# Antibody Fv design against a Panacea domain protein

The target is the antitoxin SocA-like Panacea domain-containing protein of Desulfovibrio desulfuricans.

Target sequence: MNDKCKQIVANILNAIAYKKIKPTKIFLHKFIYFLSTQGVNVGFRFEPYTYGPYSFDLSSTLGSMAFWDEIVEKGTSVEAVNLDRYQATNPEELHNISENLDKFLTIIPASKLTFDNLERVGTALYCAEVLAKHGKEPTEDAVVEEFKAWKGKKYPEAAIKESYESLKKFLPSLQ

Starting Fv, with heavy (H:) and light (L:) chains each numbered sequentially: VH: EVQLVESGGGLVQPGGSLRLSCAASEFIFSDYNMSWVRQAPGKGLEWVSVINKLGQTSYADSVKGRFTISRDNSKNTLYLQMNSLRAEDTGVYYCARNSLSYMAYWGQGTLVTVSS VL: DIQMTQSPSSLSASVGDRVTITCQASQDVDIFVNWYQQKPGKAPKLLIFDTSKLQTGVPSRFSASGSGTDFTFTISSLQPEDIATYYCHQAAKEKLTFGQGTRLEIK

Here is the predicted structure of the unmutated complex.
Amino acid sequence: MNDKCKQIVANILNAIAYKKIKPTKIFLHKFIYFLSTQGVNVGFRFEPYTYGPYSFDLSSTLGSMAFWDEIVEKGTSVEAVNLDRYQATNPEELHNISENLDKFLTIIPASKLTFDNLERVGTALYCAEVLAKHGKEPTEDAVVEEFKAWKGKKYPEAAIKESYESLKKFLPSLQ
Amino acid sequence: EVQLVESGGGLVQPGGSLRLSCAASEFIFSDYNMSWVRQAPGKGLEWVSVINKLGQTSYADSVKGRFTISRDNSKNTLYLQMNSLRAEDTGVYYCARNSLSYMAYWGQGTLVTVSS
Amino acid sequence: DIQMTQSPSSLSASVGDRVTITCQASQDVDIFVNWYQQKPGKAPKLLIFDTSKLQTGVPSRFSASGSGTDFTFTISSLQPEDIATYYCHQAAKEKLTFGQGTRLEIK
Repeated sequence: MNDKCKQIVANILNAIAYKKIKPTKIFLHKFIYFLSTQGVNVGFRFEPYTYGPYSFDLSSTLGSMAFWDEIVEKGTSVEAVNLDRYQATNPEELHNISENLDKFLTIIPASKLTFDNLERVGTALYCAEVLAKHGKEPTEDAVVEEFKAWKGKKYPEAAIKESYESLKKFLPSLQ
Repeated sequence: EVQLVESGGGLVQPGGSLRLSCAASEFIFSDYNMSWVRQAPGKGLEWVSVINKLGQTSYADSVKGRFTISRDNSKNTLYLQMNSLRAEDTGVYYCARNSLSYMAYWGQGTLVTVSS
Repeated sequence: DIQMTQSPSSLSASVGDRVTITCQASQDVDIFVNWYQQKPGKAPKLLIFDTSKLQTGVPSRFSASGSGTDFTFTISSLQPEDIATYYCHQAAKEKLTFGQGTRLEIK
């Protein structure tokens, strides 16, 4: 379920703050999905939704954390307020999160963490993972095809290909 | 020292209404989340409701739609409006101050009896 | 809703005994389990919060541990004043639920 997830959200928010990034809800969904593809046990279930891969478990966890004043949700932004109860955390987990945040920022630089870039990269990543799950190699053409089946003509094919190229070296099925 | 004093308990008929109050002192009331917890005679504790410092609320399923938790920060008072009361609502009702989600300070309780 | 199941529902022990009470959650509640003591005729008192943290003023003979779904509360050397009912309590969500309680008596 999502109950272990407050500790991992707290660790992620701390790693993000160390990098001086101010996260949005869409950033958290896409980055945590990326973590799950990299072998980090995040405990969230992801499914296709309006703006790419989305976790209702994560949304519920953020809502609970906001209810107890651990975070503040302000528009699309999420701000840590009091995460002291989560300080006893696994050092290896913190390292894995930080290492994967660095990887994610090579895919989408911190200055370009826009809604559209996060949606496009997250969607491309999800398409690649679904292909691999069904025994198909997530080639550029295969991912573009799956992306268009989901998003139609929202993004130019060139933009989808650019997102794929940035993701390519982090796709576990191509390693 | 944190003080929480419940009042407004009493005897009421099934289907009736009652309003409980909890007077708070010796702390900044508006900085804290507050809960109601009840205990039927000879039974265990049952959480009833919580209100956070922003006024958002949560209820146990057994009271949802019938009970309303509220607060008046200007009067340092927590309230529980209980409507459509049933015999199973009988018990001692405690006011509690939450530290985040756990309840470190409790009042003495006020007895509510729902009986024909 | 998350159910909290305590074991045993009652127990009798001698002064000086080690007492153990367990609590099982119906869903993973991470570390967000608290333990309360209620003496006869009194309001409940918080002993332990967030699995293992002792509330200020609580004697060190009280301890607890656990994570996920399985939690344990221990009194290392039972004292006469520890006659009470003990409740576990989950606080992982906005709905807060108590275990059914464990009544502890002195033999």

All structures and binding outcomes here were computed, and none was measured.

## Trial 1: threonine in place of H:Ser101, methionine in place of L:Leu96

These CDR-H3 and CDR-L3 residues had no assignable contacts, because the starting design, the first reference, could not be placed reliably on the target. With both substitutions, the predicted complex weakened. Its placement remained uncertain, leaving no structural explanation.

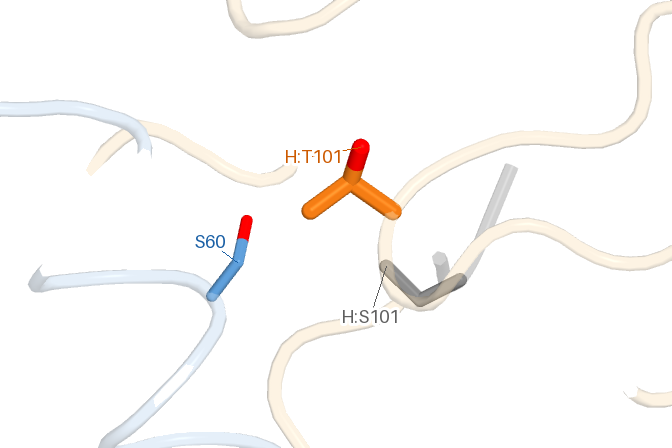
Threonine in place of H:Ser101 near target Ser60, old binder overlaid on the new pose, with the old side chain gray, the new orange and target residues blue. Throughout, dashed lines are the polar contacts of just the one model drawn; the text counts only contacts that most of the models share.

## Trial 2: phenylalanine in place of H:Thr57, arginine in place of L:Leu96

H:Thr57, in CDR-H2, likewise had no known partner. Relative to the reference, the pair lowered predicted affinity. Again, no dependable pose emerged to explain why.

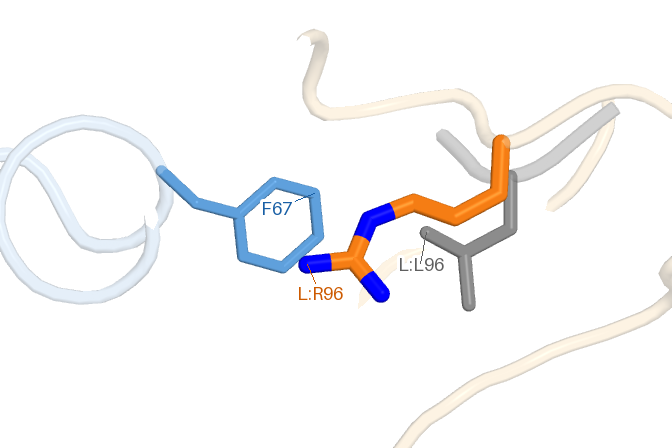
Arginine in place of L:Leu96 near target Phe67, old binder overlaid on the new pose.

## Trial 3: arginine in place of H:Ser58, serine in place of L:Asp30

Neither residue, in CDR-H2 and CDR-L1 respectively, had established contacts. This variant's predicted affinity rose above the reference, which it replaced.

A defined pose appeared, with H:Arg58 against target Phe67 and L:Ser30 against target Asp3. Removing a negative charge beside Asp3 may have relieved repulsion, though the substitutions were not separated here.

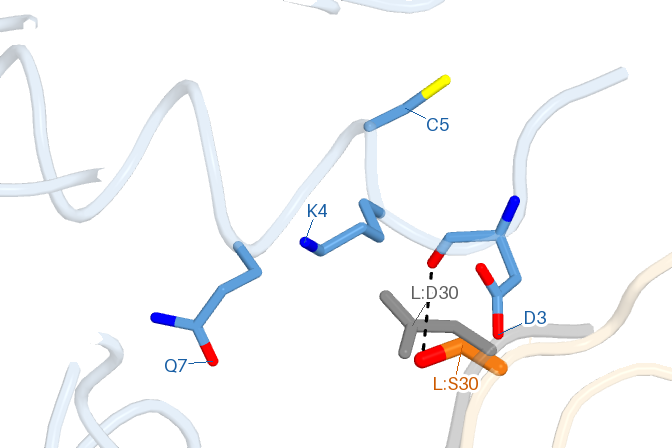
Serine in place of L:Asp30, with target Asp3, Lys4, Cys5 and Gln7.

## Trial 4: glycine in place of L:Val29, tyrosine in place of L:Ala92

L:Val29, in CDR-L1, grazed target Asp3, while L:Ala92, in CDR-L3, made a backbone hydrogen bond to target Lys6. The resulting binder was predicted to be much tighter and became the reference.

L:Gly29 hydrogen-bonded to Asp3, backbone to backbone, whereas L:Tyr92 only brushed target Met1. Elsewhere, L:Ser30 bonded to the target's Lys4 backbone, and H:Leu100 and L:Asp50 settled against its Asn82 and Arg85, respectively. Glycine's flexibility may have let the loop approach more closely, but the credit belongs to the pair.

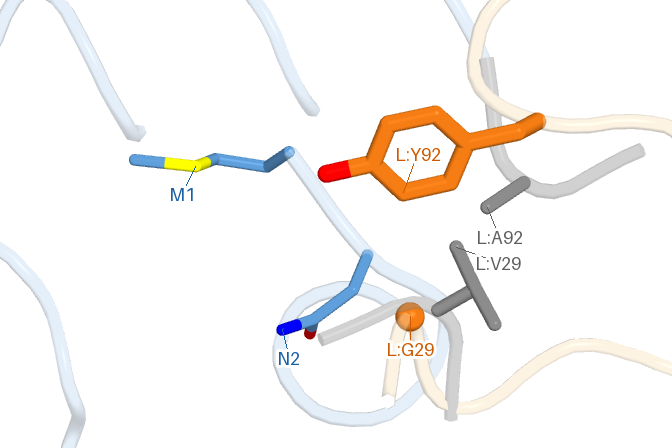
Tyrosine in place of L:Ala92 and glycine in place of L:Val29, with target Met1 and Asn2.

## Trial 5: isoleucine in place of H:Ser101, valine in place of L:Glu94

H:Ser101 rested on target Trp68. L:Glu94, in CDR-L3, lay against target Ser64 and Phe67 and hydrogen-bonded to the Ser64 backbone. The prediction placed this variant far below the reference.

No reliable pose remained. Both new side chains lack hydrogen-bonding groups, and either could have been responsible.

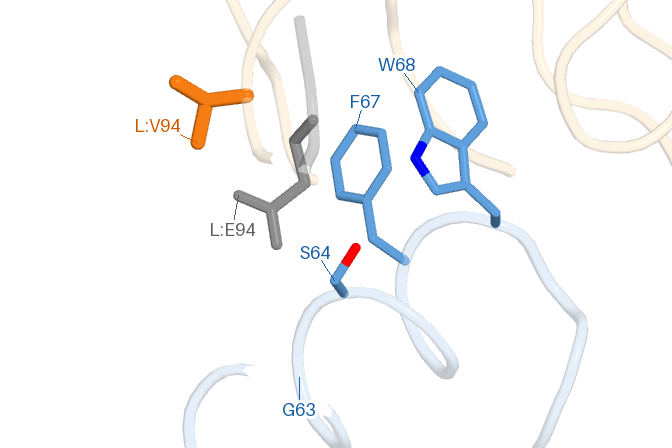
Valine in place of L:Glu94, overlaid on the earlier pose, with target Gly63, Ser64, Phe67 and Trp68.

## Trial 6: tyrosine in place of H:Asn52, glutamate in place of L:Lys93

H:Asn52, in CDR-H2, touched target Phe67 and hydrogen-bonded to its backbone. L:Lys93, in CDR-L3, made backbone hydrogen bonds with target Ser64 and Trp68. After these substitutions, the modelled interface was much less stable.

The pose became uncertain. Tyrosine may have been too bulky, or the charge reversal may have disturbed CDR-L3.

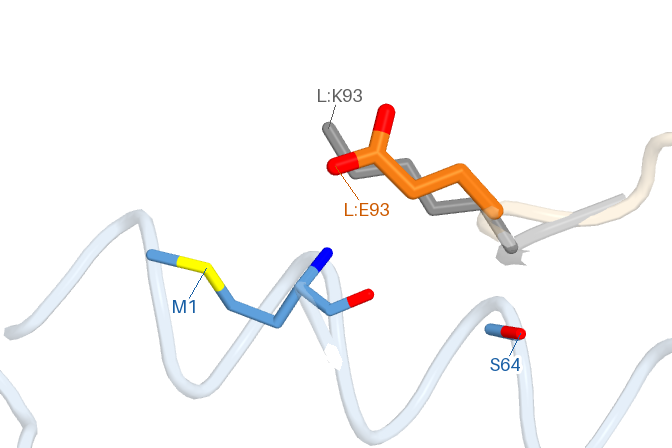
Glutamate in place of L:Lys93, overlaid on the earlier pose, with target Met1 and Ser64.

## Trial 7: leucine in place of H:Val50, tyrosine in place of L:Phe32

H:Val50, in CDR-H2, sat against target Phe67 and Trp68, and L:Phe32, in CDR-L1, against target Arg85 and Tyr86. Owing to this pair, the predicted complex weakened greatly.

H:Leu50 kept its partners. L:Tyr32 bonded to the Arg85 backbone but left Tyr86, and H:Ser101 also bonded to Arg85. Meanwhile, H:Leu100 lost Arg85, L:Ser30 its bond to target Lys4, and L:Lys93 its bond to target Ser64. The added bulk perhaps unsettled a close fit.

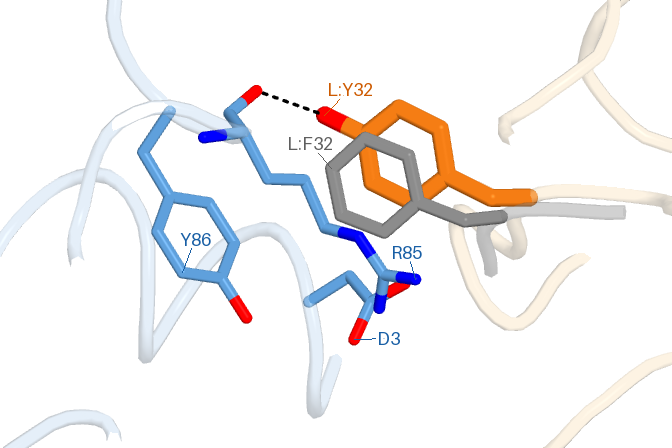
Tyrosine in place of L:Phe32, with target Asp3, Arg85 and Tyr86.

## Trial 8: threonine in place of H:Ser101

The serine lay against target Trp68. Compared with the reference, threonine raised predicted affinity, and this design became the new reference.

H:Thr101 kept Trp68 and hydrogen-bonded to target Arg85, although L:Ser30 lost its bond to target Lys4. Threonine retains the hydroxyl and adds a methyl, plausibly suiting a spot between an aromatic ring and a charged group. In trial 1 it had come with another substitution and without an established pose.

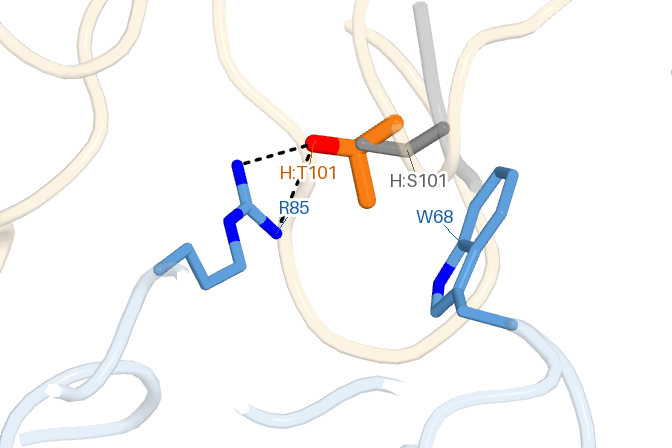
Threonine in place of H:Ser101, with target Trp68 and Arg85.

## Trial 9: glutamine in place of L:Glu94

The glutamate contacted target Ser64 and Phe67. The variant's predicted affinity sank far below the reference.

L:Gln94 kept Phe67 but left Ser64 and hydrogen-bonded to target Asp69. Since the two side chains are similar in size, the carboxylate probably mattered, perhaps by holding the loop near Ser64 and away from acidic Asp69.

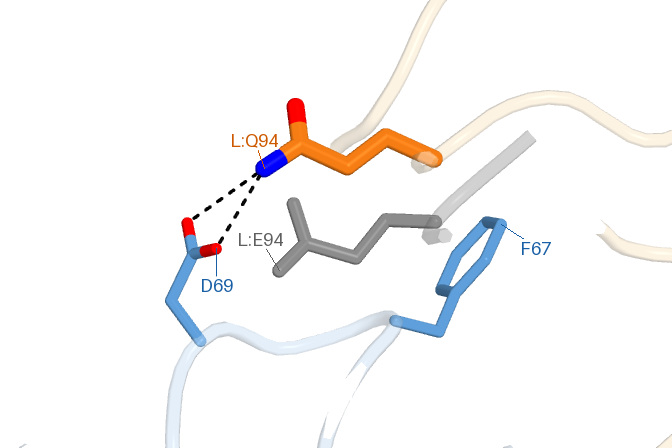
Glutamine in place of L:Glu94, with target Phe67 and Asp69, old binder overlaid on the new pose.

## Trial 10: aspartate in place of L:Ser30, glutamine in place of L:Glu94

L:Ser30 lightly touched target Asp3, and L:Glu94 contacted target Ser64 and Phe67. This binder was predicted to be much looser than the reference.

It docked differently, with L:Asp30 salt-bridged to target Lys25 and L:Gln94 bonded to target Asp69. Glutamine alone had already been costly, so aspartate's share was unclear.

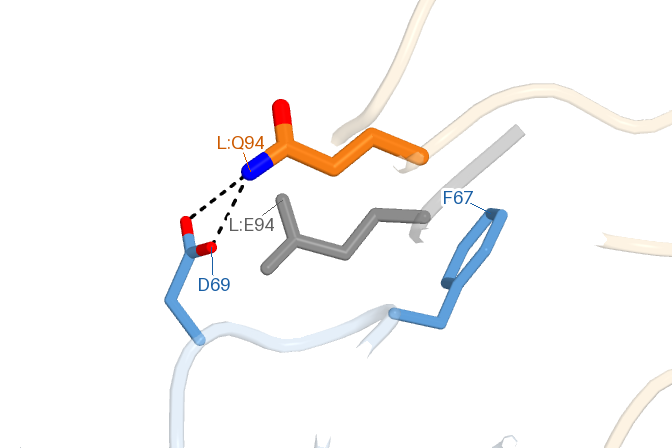
Glutamine in place of L:Glu94, with target Phe67 and Asp69, old binder overlaid on the new pose.

## Trial 11: glutamine in place of L:Glu94, arginine in place of L:Lys95

Beside L:Glu94 and its Ser64 and Phe67 contacts, L:Lys95 just reached target Trp68. The computation put this pair far below the reference.

In a different pose, L:Gln94 again bonded to target Asp69, and L:Arg95 skimmed target Phe67. Arginine evidently did not compensate for the missing glutamate.

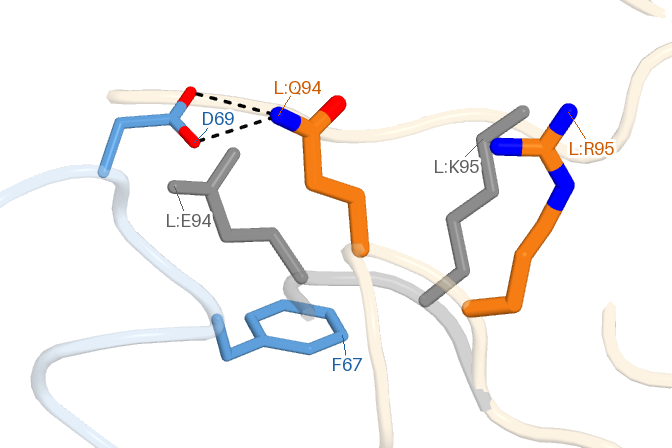
Glutamine in place of L:Glu94 and arginine in place of L:Lys95, with target Phe67 and Asp69, old binder overlaid on the new pose.

## Trial 12: serine in place of H:Arg58

The arginine leaned on target Phe67. With serine restored, the modelled interface was about as stable as before, and the reference kept arginine.

H:Ser58 also reached Phe67, so length and charge seemed dispensable here. This hints that L:Ser30 mattered more in trial 3, although the background had since changed.

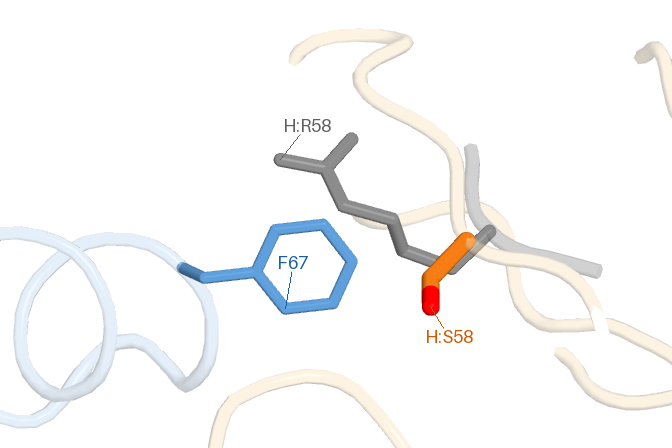
Serine in place of H:Arg58, with target Phe67.

## Trial 13: alanine in place of H:Asn98, arginine in place of L:Phe32

H:Asn98, in CDR-H3, grazed target Trp68. L:Phe32 lay against target Asp3, Arg85 and Tyr86, with a backbone hydrogen bond to Asp3. With these substitutions, the predicted complex weakened.

The binder relocated: H:Ala98 had no consistent partner, while L:Arg32 salt-bridged to target Glu47 and touched target Phe56. A positive charge may have been unwelcome beside Arg85, though alanine's effect was not isolated.

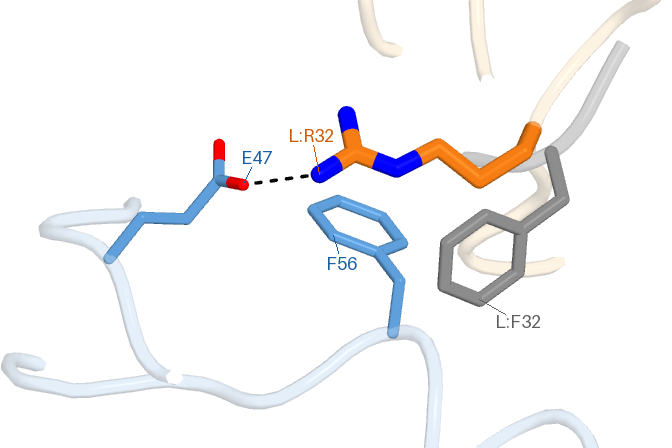
Arginine in place of L:Phe32, with target Glu47 and Phe56, old binder overlaid on the new pose.

## Trial 14: tyrosine in place of L:Asp50, phenylalanine in place of L:Glu94

L:Asp50, in CDR-L2, formed a salt bridge with target Arg85, and L:Glu94 contacted target Ser64 and Phe67. Against the reference, the pair sharply lowered predicted affinity.

The pose changed, putting L:Tyr50 on target Phe56 and Ser60, and L:Phe94 on target Phe67 and Asp69. Aromatic packing apparently could not replace what the carboxylates had supplied.

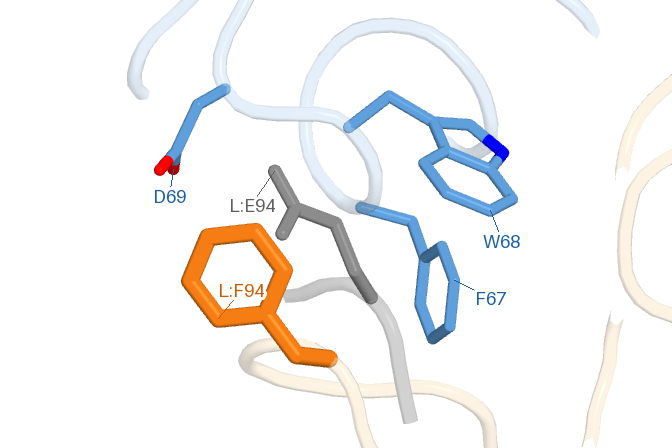
Phenylalanine in place of L:Glu94, with target Phe67, Trp68 and Asp69, old binder overlaid on the new pose.

## Trial 15: isoleucine in place of H:Val50, threonine in place of L:Ser30

H:Val50 sat against target Phe67 and Trp68, and L:Ser30 brushed target Asp3. Predicted affinity fell far below the reference.

H:Ile50 kept both aromatic partners, but the pose shifted, L:Thr30 had no lasting contact, and H:Leu100 left target Asn82. Each substitution added just one carbon, suggesting little spare room at one or both sites.

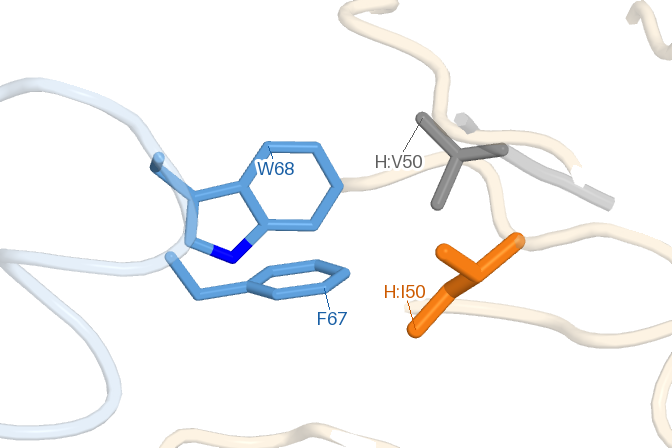
Isoleucine in place of H:Val50, with target Phe67 and Trp68.

## The final design

The best design came from trial 8 and carried H:Arg58, H:Thr101, L:Gly29, L:Ser30 and L:Tyr92. It was predicted to bind far better than the start, with moderate confidence in its interface.

Final sequence: VH: EVQLVESGGGLVQPGGSLRLSCAASEFIFSDYNMSWVRQAPGKGLEWVSVINKLGQTRYADSVKGRFTISRDNSKNTLYLQMNSLRAEDTGVYYCARNSLTYMAYWGQGTLVTVSS VL: DIQMTQSPSSLSASVGDRVTITCQASQDGSIFVNWYQQKPGKAPKLLIFDTSKLQTGVPSRFSASGSGTDFTFTISSLQPEDIATYYCHQAYKEKLTFGQGTRLEIK

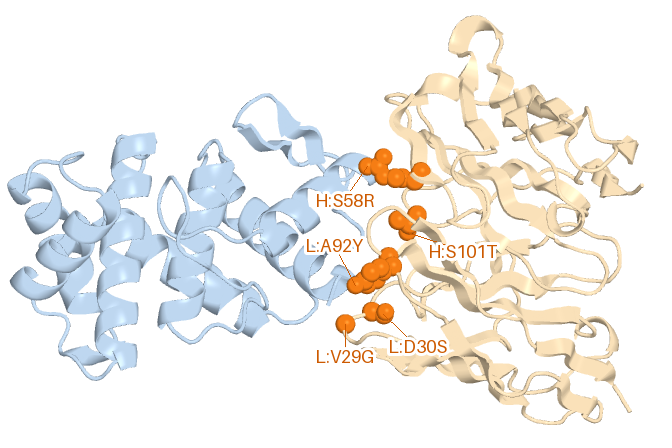
The final complex, target pale blue and binder pale orange, with side chains that differ from the start as orange spheres.

## What this target wants from a binder

The predictions favored covering target Phe67 and Trp68 with modestly sized side chains: H:Val50 on both, H:Asn52 on Phe67, and H:Thr101, L:Ala91 and L:Leu96 on Trp68. Nearby, they favored glutamate at L:94 against target Ser64, alongside the backbone bonds of L:Lys93. H:Lys53 paired with target Asp69, while H:58 accepted arginine or serine.

Around target Arg85, the favored arrangement combined an acid at L:50, a small hydroxyl side chain at H:101, and nonpolar packing from L:Phe32 and H:Leu100. The target's N-terminus was held largely through backbone hydrogen bonds with CDR-L1, where small, uncharged L:Gly29 and L:Ser30 were preferred, together with L:Tyr92 against target Asn2.

The predictions argued most clearly against replacing L:Glu94, even with glutamine. Enlarging H:Val50, H:Asn52 or L:Phe32, reversing the charge of L:Lys93, and removing L:Asp50 also looked unfavorable, though each was tried only in a pair. New hydrogen bonds or salt bridges did not improve predicted binding when the established pose was lost.